Engineer: The target is FlgC, a flagellar basal body rod protein from Buchnera aphidicola: MSLMNILKICESSLKVESEKIRIHTNNLSNSESIEFKNGKYYPYTAKMAILESCKNNENIYEGVKIKKIVNIKDPYKKVYNPSHPLSDSNGYLKLPNVNFLNETLKCLEAHRRYEANLEILKATKNIIMKTLSISD

The starting design is a 64-residue minibinder: MSKEQKKLMEQFLKLVKEYYPGFDADKFKREFDKEYEKAGGKMTKAEFNKAMVKILNKLMEESQ

Folding the sequences together gives this model.
């Protein structure tokens, strides 16, 4: 595995983990948000990333990328709140299906992976810079 | 804070410390108290969640 391949893997991972932090941060920030779309009110739909691997022509792993960002399965929960203006005729309000501790866990996992890849990236760049400095 | 918010804070800090045993929970609480005071001494569930994750991300970035 070349130093350049290590850089590609680390840089791709940093981008993915940074985006996952953003996605799950937004889920937490919008845990009670309601959007206006097409003349109707809809609760915020929590998102998740779908990942895919990247490989070169020799089928060697070169990193990861986000394939797409999708709505979670079952994006809404119903809460009894008959006094809320947007509640239905039975007194139920649709809210985003966001679990605070689960989304927090996703952020922590992403931060941990970001930090690990950043350490490898820094070490790899230092080796490359020392090699180029000798040649320079 | 409400009883529900206090319980959630406790669960949150337990989870964070499990991932990061050296996590400075006292610094987190000080930062949260500043946000709570800026919000006027009470928060909705959404405001609470937003403040919690904002401070978490800030402290994680500072440790990198």
């Amino acid at each position: 595995m070349s130093l350049m391949n290590i850089l590609k893997i680390c840089e791709s991972s940093l981008k993915v983990e940074s985006e996952k932090i953003r996605i799950h941060t937004n889920n937490l920030s919008n845990s009670e948000s309601i959007e206006f779309k097409n003349g109707k009110y809809y609760p915020y739909t929590a998102k998740m990333a779908i990942l895919e691997s990247c490989k070169n022509n020799e089928n060697i792993y070169e990193g990861v990328k986000i394939k797409k960002i999708v709505n979670i399965k079952d994006p809404y929960k119903k809460v009894y709140n008959p006094s809320h203006p947007l509640s239905d005729s039975n007194g139920y309000l649709k809210l985003p299906n966001v679990n605070f501790l689960n989304e927090t866990l996703k952020c922590l996992e992403a931060h941990r992976r970001y930090e690990a890849n950043l350490e490898i990236l820094k070490a790899t760049k230092n080796i490359i810079m020392k090699t180029l400095s000798i040649s320079d | 804070m409400s009883k529900e918010q206090k319980k959630l804070m406790e669960q949150f800090l337990k989870l964070v410390k499990e991932y990061y045993p050296g996590f400075d929970a006292d610094k987190f609480k000080r930062e949260f108290d500043k946000e709570y005071e800026k919000a006027g001494g009470k928060m909705t569930k959404a405001e609470f969640n937003k403040a919690m994750v904002k401070i978490l991300n800030k402290l994680m970035e500072e440790s990198q």

What does the site look like?

Analyst: All structures and outcomes here are model predictions, not experimental findings. Binder helix 1 lays L8, F12, L15, V16 and Y19 along a largely hydrophobic target strip formed by F100, L101, T104, L105 and L108. Binder Y20, in the following loop, reaches target R112. Helix 3 covers a more polar surface that includes target T25, L28, S29, S31, E32 and H111.

Engineer: With that design as the baseline, what does F12Y do?

Analyst: It is predicted to weaken binding greatly. Binder F12 rests against target F100 and T104, and tyrosine keeps both partners, while binder K45 gains a salt bridge to target E32. The contacts don't explain the loss, though burying a hydroxyl in a mostly nonpolar spot may be costly.

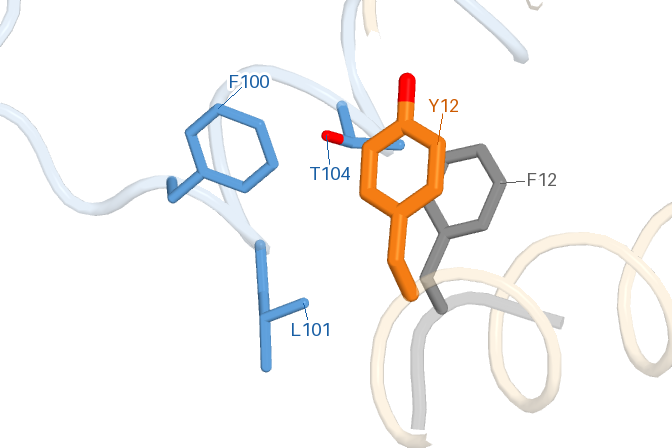
F12Y beside target F100, L101 and T104, with the old side chain gray, the new one orange and target residues blue. The close-ups each come from a single predicted structure, whose polar contacts are dashed; the discussion ignores those that don't recur across predictions.

Engineer: What about F12R?

Analyst: The calculation strongly disfavors it. Where phenylalanine met target F100 and T104, the arginine candidate has no reliable placement. A charged group is probably a poor match for that surface, so F12 stays.

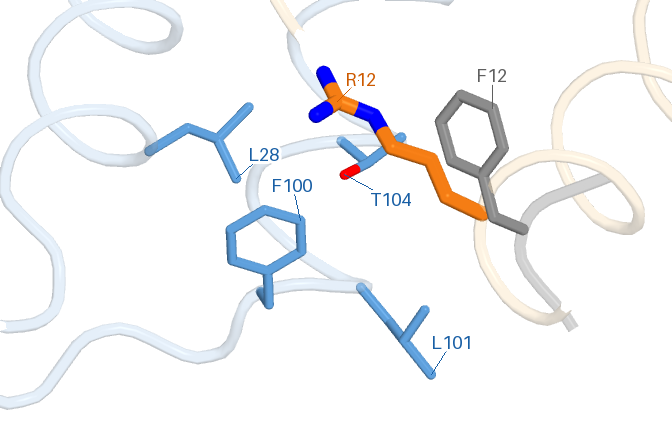
F12R with target L28, F100, L101 and T104.

Engineer: How does K54E, in helix 3, fare?

Analyst: Predicted binding is improved, and this becomes the baseline. Neither lysine nor glutamate holds a steady contact with the target, and binder Y20 stops packing against target R112, so the contacts offer no explanation. The charge reversal might act through longer-range electrostatics or the binder's own helix.

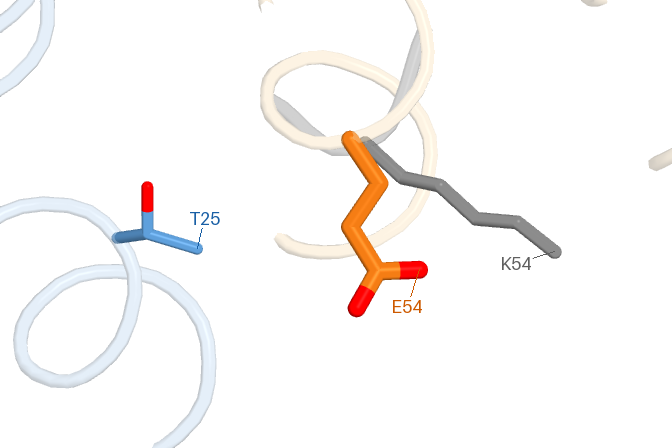
K54E shown with target T25.

Engineer: And A25V+E54R?

Analyst: That pair is predicted to diminish binding. Neither binder position 25, in helix 2, nor position 54 steadily touches the target before or after. Binder Y20 regains target R112, while binder N49 loses target L28. Restoring a positive charge at 54 may undo the earlier gain, but the valine could also contribute. The baseline keeps A25 and E54.

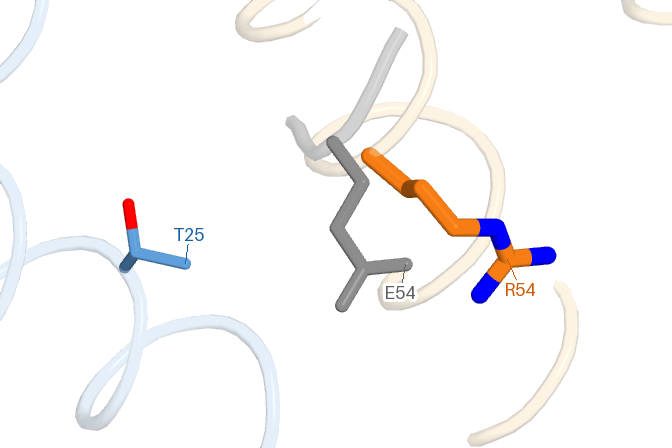
E54R shown with target T25.

Engineer: What happens with L8K+L56K?

Analyst: Predicted binding is sharply reduced. Binder L8 lay against target F100 and L101, and binder L56 against target L108; with the lysines, no dependable complex emerges. Putting charges on the hydrophobic strip is the likely problem, although the two effects can't be separated.

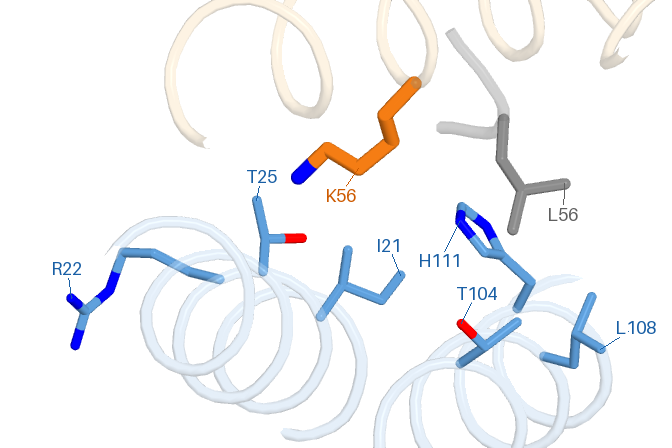
L56K overlaid on the baseline pose, with target residues including T25, T104, L108 and H111.

Engineer: How about F12I+Y19S+K50R+M52D?

Analyst: It is predicted to be very damaging, and the binder's position becomes uncertain. In the baseline, binder F12 and M52 share target F100, binder Y19 spans target L105, L108, E109 and R112, and binder K50 meets target S29. Removing two rings and placing a carboxylate near F100 plausibly spoils the nonpolar packing, but no single substitution can be blamed.

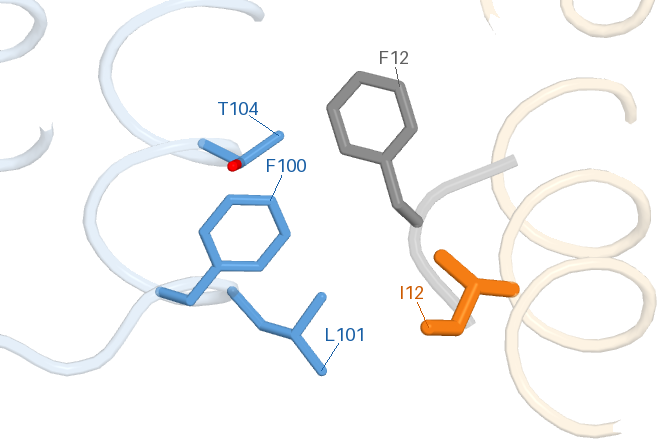
F12I overlaid on the baseline pose, beside target F100, L101 and T104.

Engineer: What comes of F12W+Y19N+N49V+E54N?

Analyst: This candidate is heavily disfavored by the calculation, with no trustworthy docking arrangement. Tryptophan may crowd the space by target F100 and T104, while asparagine at binder position 19 offers much less surface than tyrosine. Valine also cannot reproduce the side-chain hydrogen bond from binder N49 to target S31, and position 54 loses its negative charge. Any of these could matter.

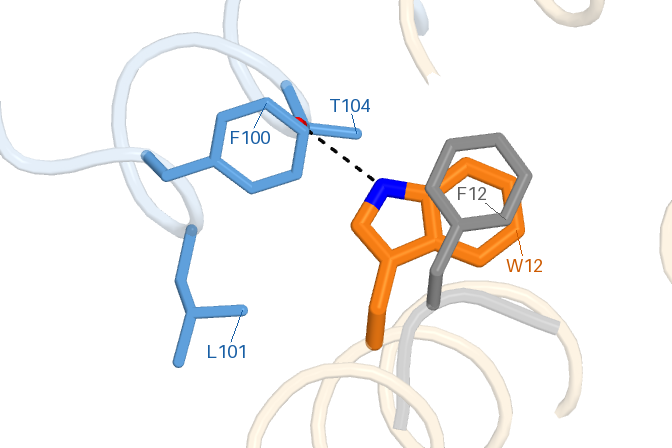
F12W with target F100, L101 and T104.

Engineer: What about Y19W+M60L?

Analyst: Together they are predicted to strengthen binding, and both enter the baseline. Binder W19 keeps tyrosine's packing against target L105, L108, E109 and R112, though the backbone hydrogen bond to R112 goes. Binder L60 meets target H111 as methionine did, and binder Y20 gains a hydrogen bond to target E115. The broader indole may cover the leucines better, but neither substitution is seen alone.

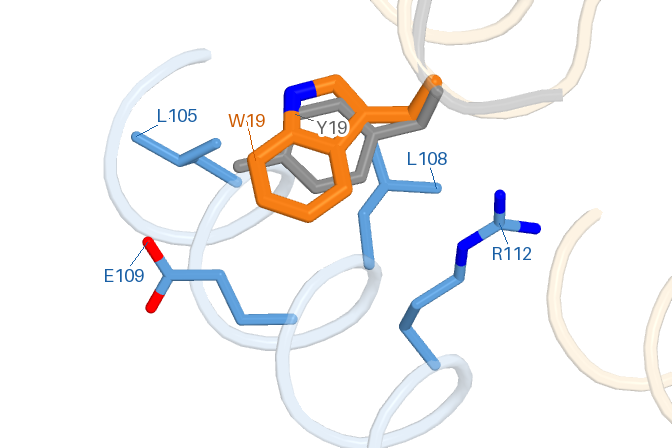
Y19W among target L105, L108, E109 and R112.

Engineer: How does L15I+K45R+K50G+Q64S compare?

Analyst: Predicted binding is greatly reduced. Binder L15 touched target T104, L105 and L108, whereas isoleucine reaches only L101. Binder L8 and Q11 lose target L101, and binder V16 loses target L108, suggesting that helix 1 shifts. Binder R45 retains target E32 and binder E54 picks up target T25, but G50 and S64 merely graze the target. Branching near the backbone at 15 may fit poorly, and glycine may destabilize helix 3.

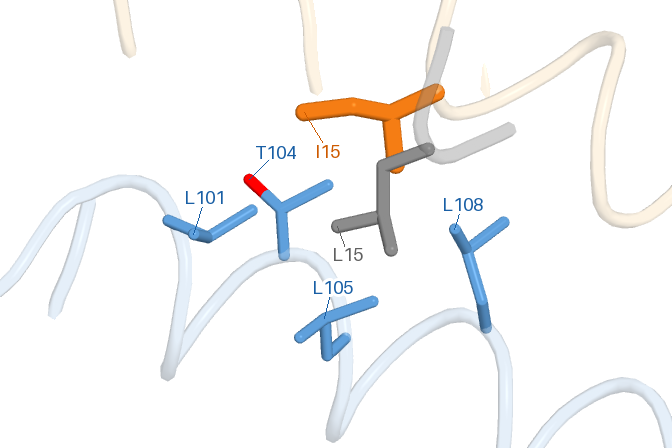
L15I with target L101, T104, L105 and L108.

Engineer: And L15M+Y20K?

Analyst: The pair is predicted to diminish binding substantially. Methionine at binder position 15 keeps target L105 and L108 but trades T104 for L101. Binder K20 forms a salt bridge with target E115, giving up tyrosine's packing against L108, R112 and E115. The new charge pair apparently fails to offset the altered packing at one or both positions.

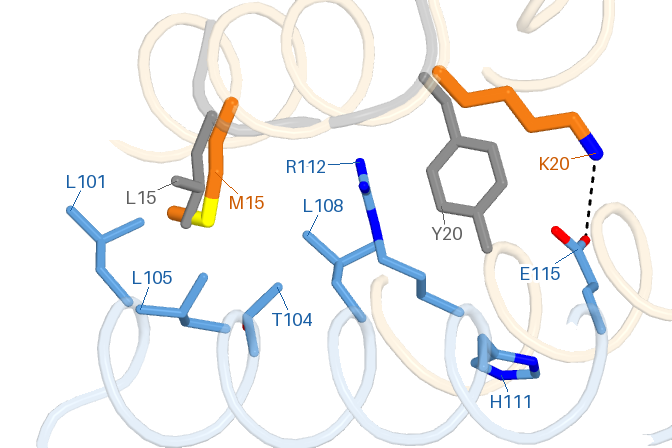
L15M+Y20K with target residues including T104, L108, R112 and E115.

Engineer: What does V53A do by itself?

Analyst: Predicted binding is essentially unchanged, so the baseline keeps valine. This helix 3 position goes from touching target T25 and L28 to touching L28 and S29. Other contacts rearrange: binder N57 now packs against target T25, binder S63 hydrogen-bonds to target H111, and binder Y20 exchanges target L108 for H111. The gains and losses seem to balance.

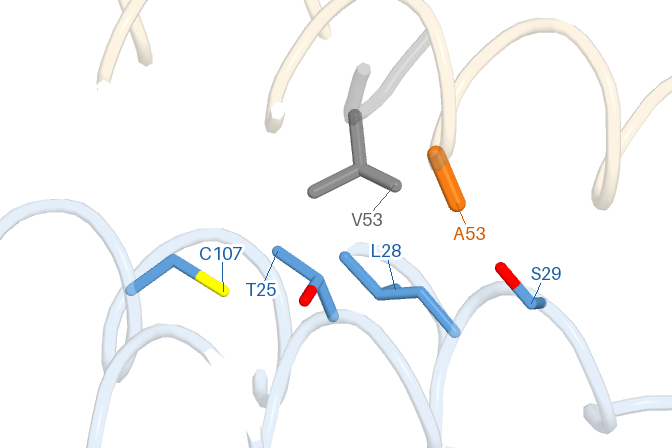
V53A with target T25, L28, S29 and C107.

Engineer: What is the result for T44H+K50N+L56K+N57H?

Analyst: The calculation strongly disfavors it and cannot place the binder with confidence. Binder T44 only brushed target E32, but K50 met target S29, L56 met target L108, and N57 hydrogen-bonded to target T25 and H111. Lysine beside the hydrophobic strip is again a suspect, though it again comes with other substitutions.

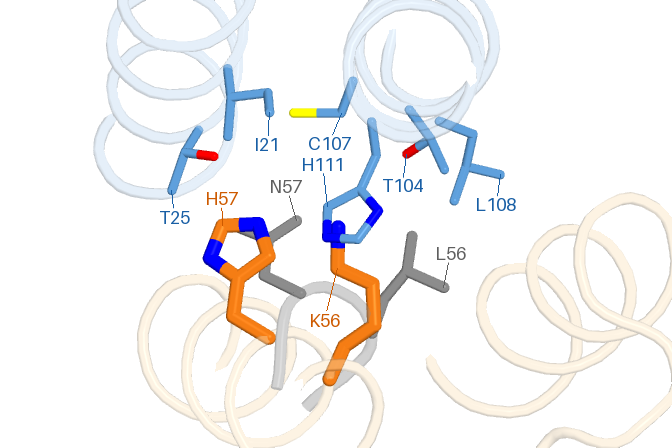
L56K+N57H with target residues including T25, L108 and H111.

Engineer: And for Q11F+T44R+N57H+Q64R?

Analyst: This set is predicted to weaken binding severely, leaving no well-defined complex. Binder Q11 previously lay against target L101, and binder Q64 against target Y114 and E115. Histidine may not reproduce the hydrogen bonds of binder N57, and the arginines add positive charge, but the cause remains unresolved.

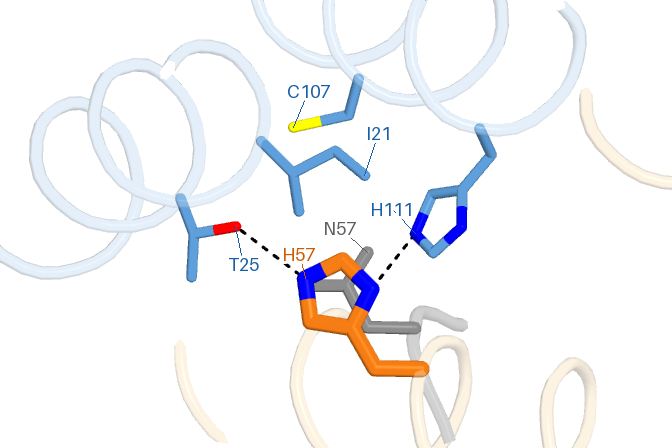
N57H with target I21, T25, C107 and H111.

Engineer: How does N57Y fare?

Analyst: It is predicted to be highly damaging on this baseline. The ring lies against target I21, C107 and H111, but asparagine's hydrogen bonds to T25 and H111 disappear. Binder A46, K50 and Q64 also lose target E32, S29 and Y114, respectively. Such scattered losses suggest that, among these neighbors, the bulky ring displaces helix 3.

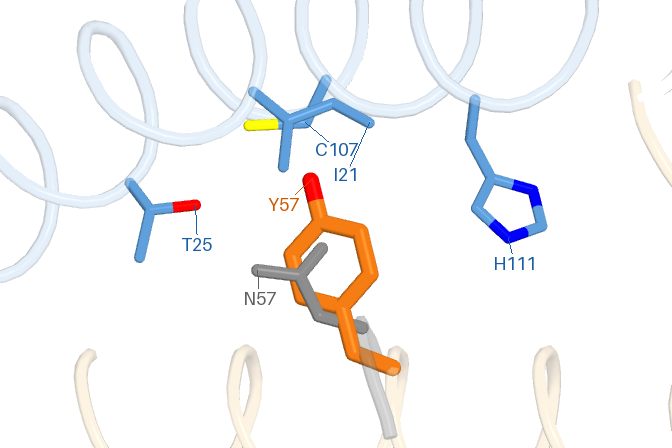
N57Y beside target I21, T25, C107 and H111.

Engineer: What about L15F+K45Y?

Analyst: Predicted binding is reduced by a wide margin, and no credible bound arrangement results. Phenylalanine may be too large for the place binder L15 occupies among target T104, L105 and L108. Tyrosine at binder position 45 also removes a positive charge beside target E32, so either substitution could be responsible.

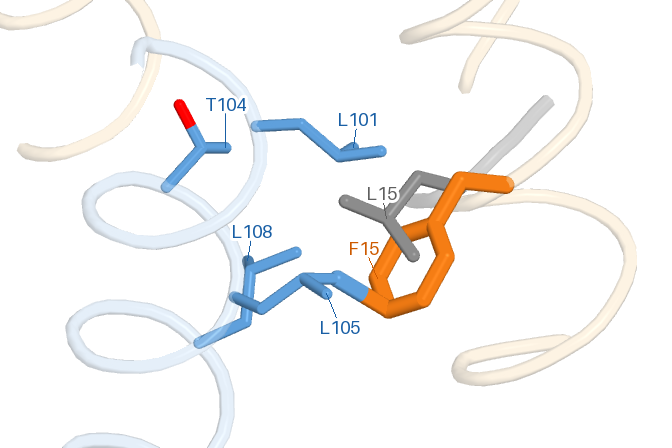
L15F with target L101, T104, L105 and L108.

Engineer: What happens with Y20V+E47Q+V53A+N57Y?

Analyst: The combination is predicted to boost binding, and all four substitutions join the baseline. Binder Y57 rests on target I21 and T25, while binder A53 sits against target L28 and S29. Binder V20 touches target H111 in place of tyrosine's contacts with L108, R112 and E115. Position 47 has no steady target contact either way, and binder K45 gains a salt bridge to target E32.

Since V53A alone is neutral and N57Y alone is strongly disfavored, the ring's effect depends on its surroundings. Alanine plausibly frees room over target T25, which V53 used to touch, although Y20V and E47Q may contribute too.

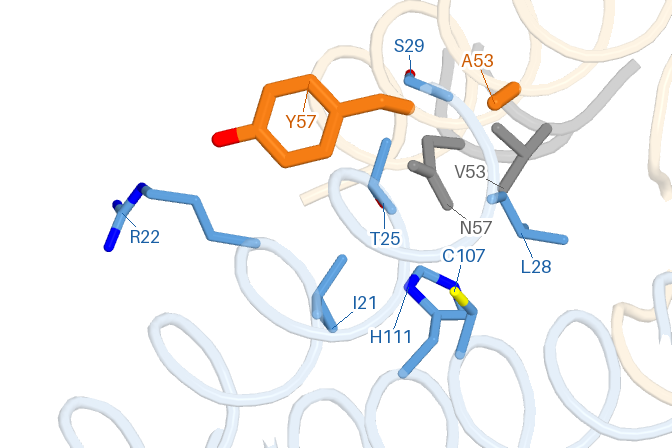
V53A+N57Y with target residues including I21, T25, L28 and S29.

Engineer: And A46K?

Analyst: It is predicted to be tolerated, with no clear gain, so alanine stays. Binder A46 only skims target E32, whereas lysine lies against E32 and S33 without forming a salt bridge. Added contact with this target loop may be worth too little to pay for restraining a flexible side chain.

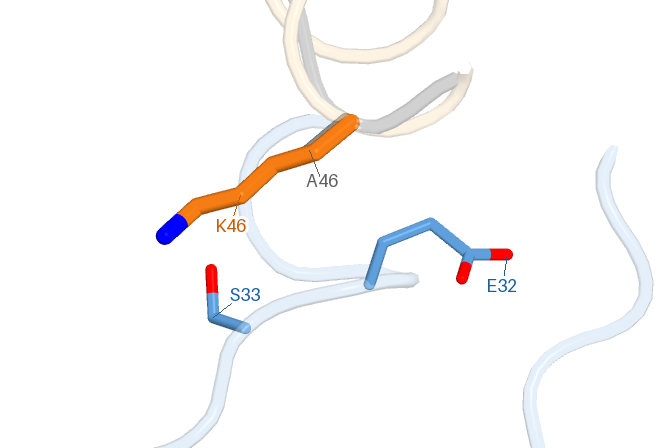
A46K beside target E32 and S33.

Engineer: Which design comes out best overall?

Analyst: The one carrying Y19W+Y20V+E47Q+V53A+K54E+N57Y+M60L. The calculation strongly favors it over the start, and its interface is predicted with confidence. Its sequence is: MSKEQKKLMEQFLKLVKEWVPGFDADKFKREFDKEYEKAGGKMTKAQFNKAMAEILYKLLEESQ

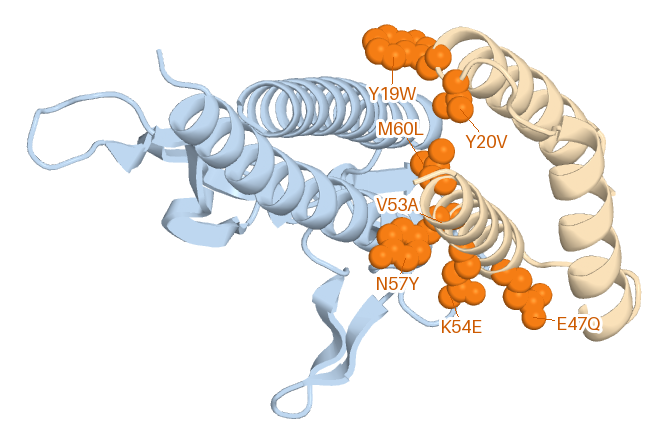
The whole final complex, with the target pale blue, the binder pale orange and side chains that differ from the start as orange spheres.

Engineer: So what does this target want from a binder?

Analyst: The predictions favor a closely fitted nonpolar face against the target strip from F100 to L108, supplied by binder L8, F12, L15, V16, W19 and M52. Phenylalanine at 12 has the most direct support, since even an added hydroxyl is strongly disfavored. Leucine at 15 and a large aromatic at 19 also appear preferred, though that evidence comes from combined substitutions.

Along helix 3, the favored design pairs a small residue at 53 with tyrosine at 57 against target I21 and T25, while binder L60 and the loop residue V20 give target H111 nonpolar partners. At the polar end, binder N49 hydrogen-bonds to target S31 and binder K45 pairs with target E32. Glutamate is favored over lysine at 54 despite making no steady contact.

The predictions argue against charges at binder positions 8, 12, 52 and 56, although only position 12 is examined alone. They also discourage reshaping L15, shrinking residue 19, or introducing Y57 without the substitutions that accompany it in the favored design.